The target is Death domain-containing protein, from Echinacea.

Target sequence: MATNATSYYDLDGTLSDRKLITLSTLIGDRYPELGHRLGLTRLQLDQVRQSGNLQHQVFAMLAMWRDTHKENARLGTLQDIVKDLGWISVYTQIRNTPDNFYVVL

Starting minibinder: QEFFRDSDDENRIVIEVKDIIFVLRRGADNRILLYIREGGKVTRISEEELRKKFPGQSTSALFFLAYQYIKEYAKRLKQ

Every structure and effect on binding below comes from computation, not experiment.

## Step 1: I15V and A74V

Problem: The binder's I15, on strand 1, rests against target L105, which A74 on helix 2 only grazes. Is I15V plus A74V predicted to bind more strongly than the starting design, more weakly, or the same?

Solution: More weakly, so the start remains our reference, the best design so far. Both valines touch L105, but the binder shifts and loses hydrogen bonds to target S16, D17 and F101. This step alone cannot assign the blame.

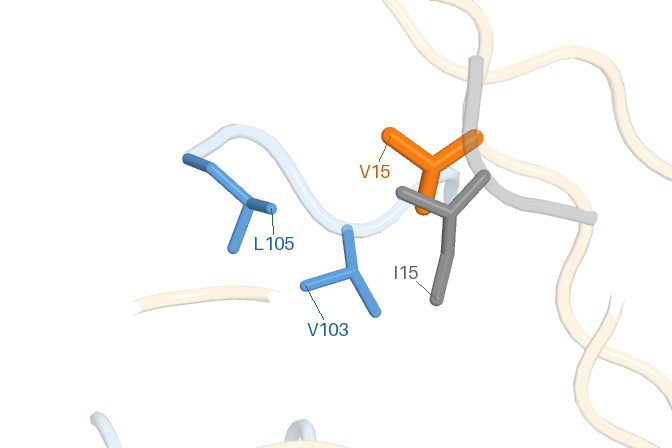
I15V beside target V103 and L105, with the old side chain gray, the new one orange and target residues blue. Here and below, any dashes link polar atoms that lie close in one sampled model; only those that persist from model to model count as bonds in the text.

## Step 2: E16D and F64W

Problem: On strand 1, E16 hydrogen-bonds to target Y102 and pairs with the backbone of V103 and L105. On helix 2, F64 lies against target Q55, H56 and F59. Which way does predicted affinity move with E16D and F64W?

Solution: Sharply downward, and the reference stays. No reliable bound structure emerges, so contacts cannot explain the loss. Aspartate may be too short, tryptophan too bulky, or both.

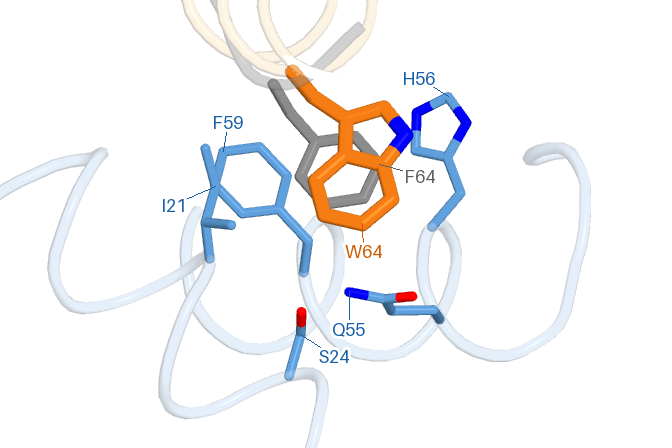
F64W with target I21, S24, Q55, H56 and F59.

## Step 3: R12H

Problem: The binder's loop residue R12 hydrogen-bonds through its backbone to target R18. Would swapping the reference for R12H improve predicted binding?

Solution: No, it is a setback and is dropped. Histidine only brushes target R18 and F101, and the hydrogen bond disappears, perhaps because the loop sits differently.

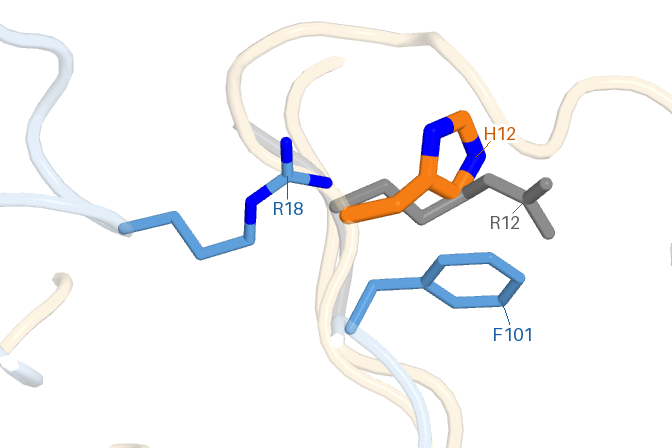
R12H near target R18 and F101.

## Step 4: K78V

Problem: K78, at the end of binder helix 2, touches target L105 and hydrogen-bonds to its backbone. What does K78V do to predicted affinity?

Solution: Nothing discernible, so K78 stays. Valine loses the bond and only skims L105, suggesting that this hydrogen bond is dispensable.

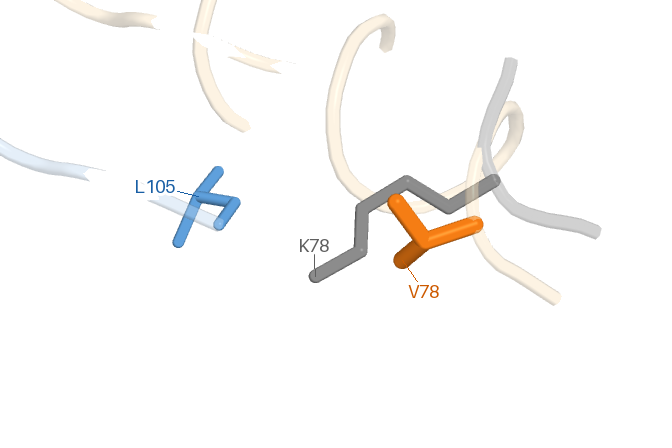
K78V beside target L105.

## Step 5: V14F and A61M

Problem: On strand 1, V14 pairs with the backbone of target F101 and V103 and touches Y102. On helix 2, A61 hardly reaches target F59. Do V14F and A61M make a stronger, weaker or unchanged binder in the prediction?

Solution: A stronger one, which becomes the reference. F14 keeps valine's contacts, while M61 settles against target F59 and A60, although binder L65 leaves target H56. Both larger side chains could bury more nonpolar surface, but neither is tested alone.

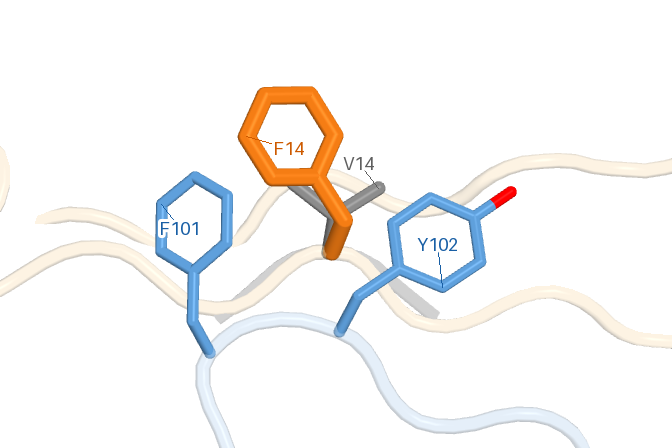
V14F with target F101 and Y102.

## Step 6: S60N

Problem: S60, on binder helix 2, touches target F59 and hydrogen-bonds to D17 and R66. In which direction does S60N send predicted affinity?

Solution: Far downward, so serine stays. Asparagine keeps the bond to target R66 but trades D17 and F59 for A63 and D67, and contacts elsewhere rearrange. The site probably suits a small hydroxyl better than a longer amide.

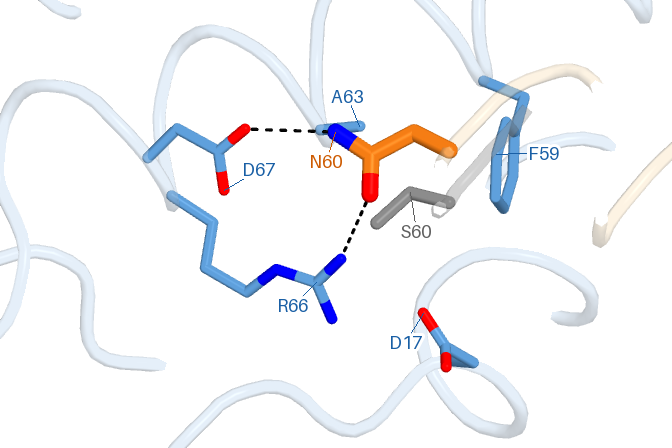
S60N among target D17, F59, A63, R66 and D67.

## Step 7: I15L and E16I

Problem: Binder I15 touches target L105. Besides its backbone pairing, binder E16 contacts target V104 and hydrogen-bonds to Y102. Would I15L with E16I be a predicted improvement on the reference?

Solution: No, a setback, and neither is kept. L15 adds contact with target V103. I16 preserves the pairing but loses V104 and the bond to Y102. Losing that polar partner may be the cost, though leucine could also contribute.

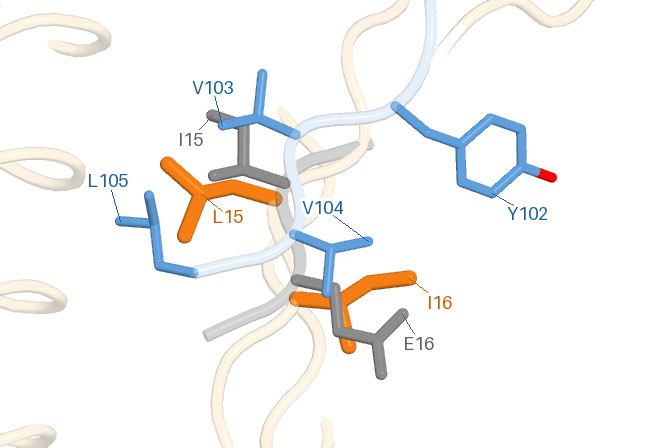
E16I and I15L along target Y102, V103, V104 and L105.

## Step 8: I15V

Problem: Binder I15 leans on target L105 from within the paired strand. How does I15V alone affect predicted affinity?

Solution: Affinity decreases, and I15 stays. Valine finds no lasting contact, the binder shifts, and its F14 loses hold of target F101, Y102 and V103. Isoleucine's extra carbon seems to help seat the strand, consistent with the shift in step 1.

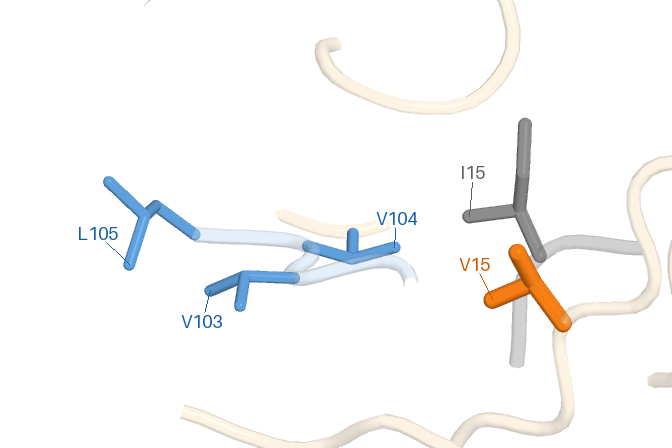
I15V near target V103, V104 and L105.

## Step 9: I13T

Problem: I13, at the start of binder strand 1, lies against target R18. Where does I13T fall in predicted binding: stronger, weaker or unchanged?

Solution: Much weaker, so it is dropped. Threonine hydrogen-bonds to R18, and binder D6 gains a salt bridge there. Yet the binder moves, breaking the bond from its R12 to target R18 and pulling its F14 off target F101 and Y102. New polar contacts apparently cannot replace isoleucine's nonpolar fit.

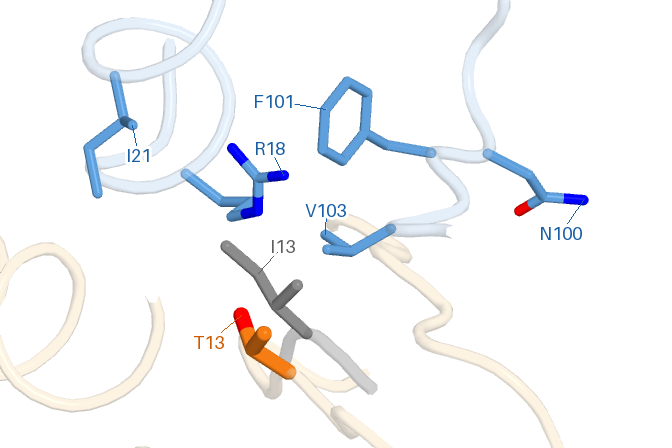
I13T with target R18, I21, N100, F101 and V103.

## Step 10: K71Q

Problem: K71, on binder helix 2, touches target L105. Which way does computed affinity go with K71Q?

Solution: It stays about level, and the reference stands. Glutamine still meets L105, and binder I13 adds contacts with target F101 and V103. The positive charge seems unnecessary here.

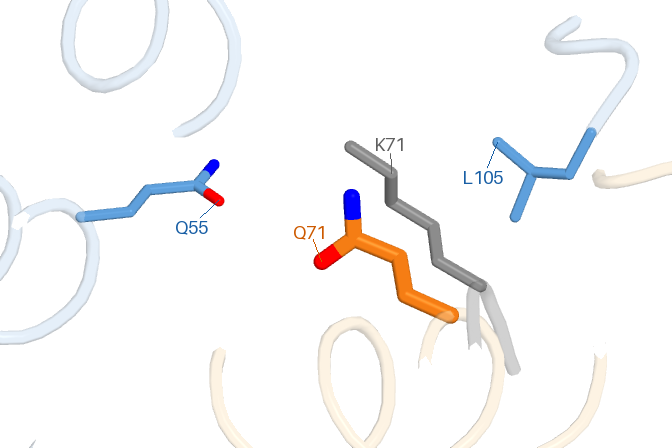
K71Q near target Q55 and L105.

## Step 11: T59R

Problem: T59, on binder helix 2, makes no consistent contact with the target. Would replacing the reference with T59R improve modelled binding?

Solution: Yes, and it becomes the new reference. Arginine has no stable target contact either, but binder R26 no longer sits close to the similarly positive target R66. Less repulsion might explain the gain, though the link is indirect.

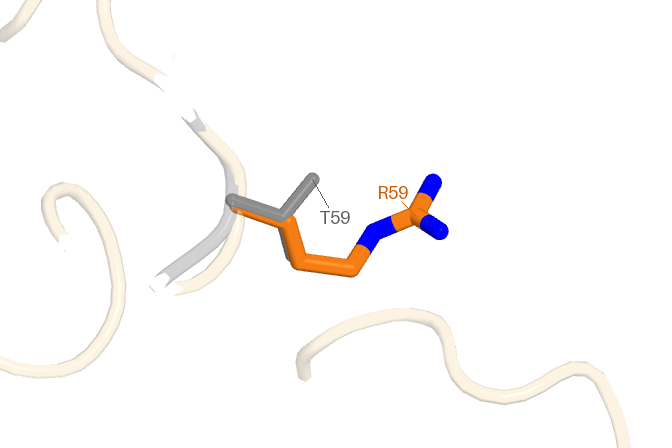
T59R, with no target residue close enough to draw.

## Step 12: R12S and I21V

Problem: The backbone of binder R12 bonds to target R18, while the binder's own I21, on strand 2, grazes target Y102. What is the predicted effect of R12S with I21V?

Solution: Affinity decreases, and both are discarded. The new residues keep those contacts, but binder E16 loses target V104, and binder V17 and K71 lose target L105. A looser grip on the target's C-terminus may be responsible, through either mutation.

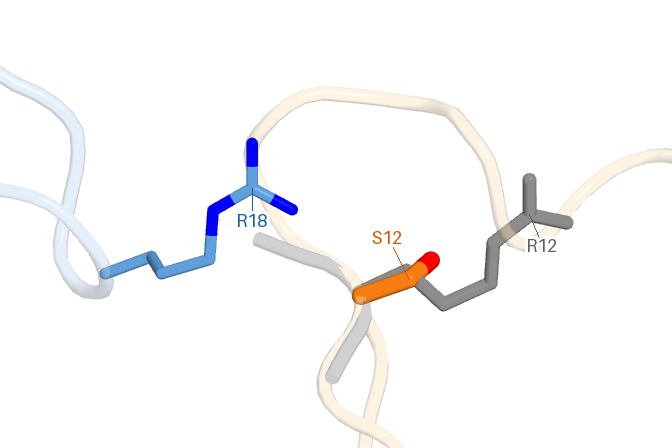
R12S beside target R18.

## Step 13: K78A

Problem: Binder K78 still rests on target L105 and bonds to its backbone. Is K78A expected to bind more strongly, more weakly or equally well?

Solution: More weakly, so lysine stays. Alanine touches L105, but binder I15 and V17 lose it, and binder E16 loses target V104. Since valine was tolerated on the earlier reference, side-chain bulk probably matters more than the hydrogen bond.

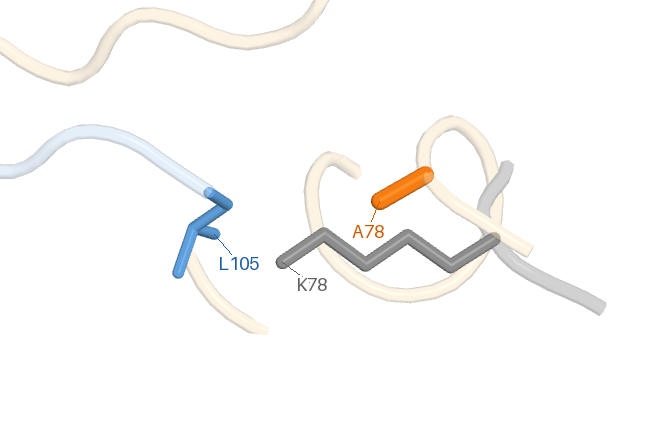
K78A beside target L105.

## Step 14: I13G

Problem: Binder I13 sits against target R18, where loop meets strand. Where does predicted affinity move with I13G?

Solution: Steeply downward, and I13 stays. Glycine scarcely reaches R18, the binder shifts, and its loop loses hydrogen bonds to target S16, D17 and R18. As with threonine, the likely problem is a missing hydrophobic anchor, perhaps compounded by glycine's flexibility.

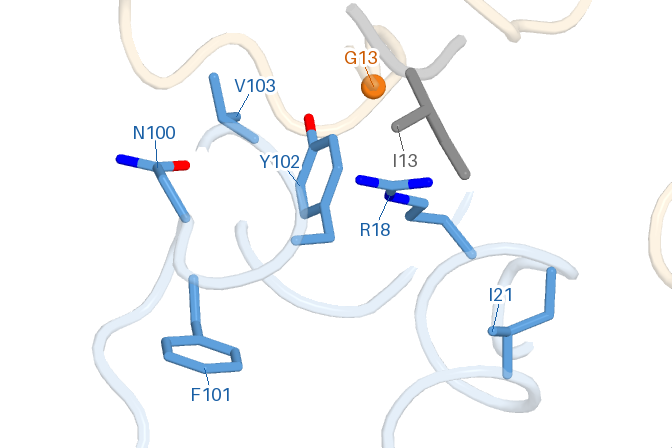
I13G with target R18, I21, N100, F101, Y102 and V103.

## Step 15: G27N and A28K

Problem: Neither G27, on binder strand 2, nor A28, in the following loop, holds on to the target. Would adopting G27N and A28K improve predicted binding?

Solution: No, it is a lateral move, and the reference stands. The new side chains also lack lasting contacts. Binder E16 and V17 lose target V104 and L105 at no clear cost, so those two losses alone are unlikely to explain steps 12 and 13.

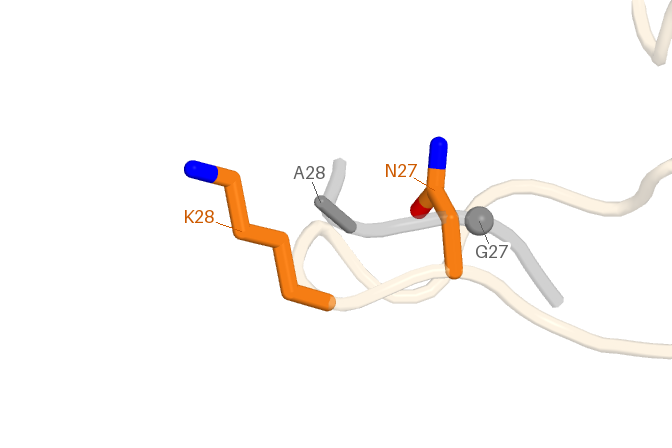
G27N and A28K, with no target residue close enough to draw.

## Step 16: A74S

Problem: In the current reference, A74 on helix 2 nestles against target L105. How does A74S affect computed affinity?

Solution: Affinity decreases, and alanine stays. Serine keeps the contact, leaving the cause unclear, though a hydroxyl may be unwelcome beside leucine's nonpolar side chain.

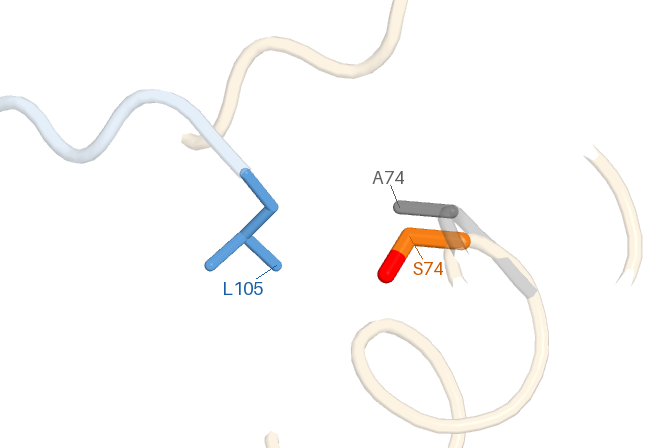
A74S beside target L105.

## What this target wants

The best design is the reference from step 11, carrying V14F, A61M and T59R. It has a confidently modelled interface and is predicted to bind far better than the start.

Final sequence: QEFFRDSDDENRIFIEVKDIIFVLRRGADNRILLYIREGGKVTRISEEELRKKFPGQSRSMLFFLAYQYIKEYAKRLKQ

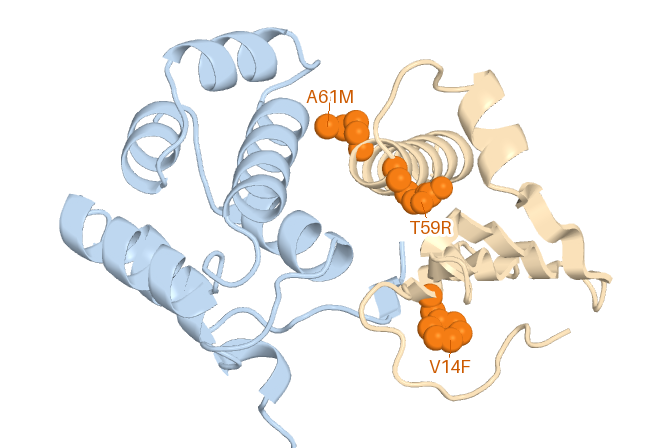
The final complex, with the target pale blue, the binder pale orange and side chains that differ from the start as orange spheres.

The predictions favor a binder strand that pairs, through positions 14 and 16, with the backbone of target F101, V103 and L105. Isoleucines at 13 and 15 appear to seat it against target R18 and L105. Binder R12 and E16 are worth keeping, since every variant replacing them fares worse, although most carry a second mutation.

On binder helix 2, the predictions favor a small, polar S60 bridging target D17 and R66. Nearby, the binder's aromatic F63, F64 and Y67 cover the target surface around I21, H56 and F59. The larger hydrophobic F14 and M61 help the binder as a pair, and its R59 seems to help indirectly. Around target L105, alanine suits binder position 74, glutamine is tolerated at 71, and 78 appears to need more bulk than alanine.

The changes to avoid are shrinking binder position 13 or 15, putting a hydroxyl at 13 or 74, lengthening S60 to asparagine, and combining E16D with F64W. In these predictions, keeping the paired strand in place appears to matter more than adding a hydrogen bond.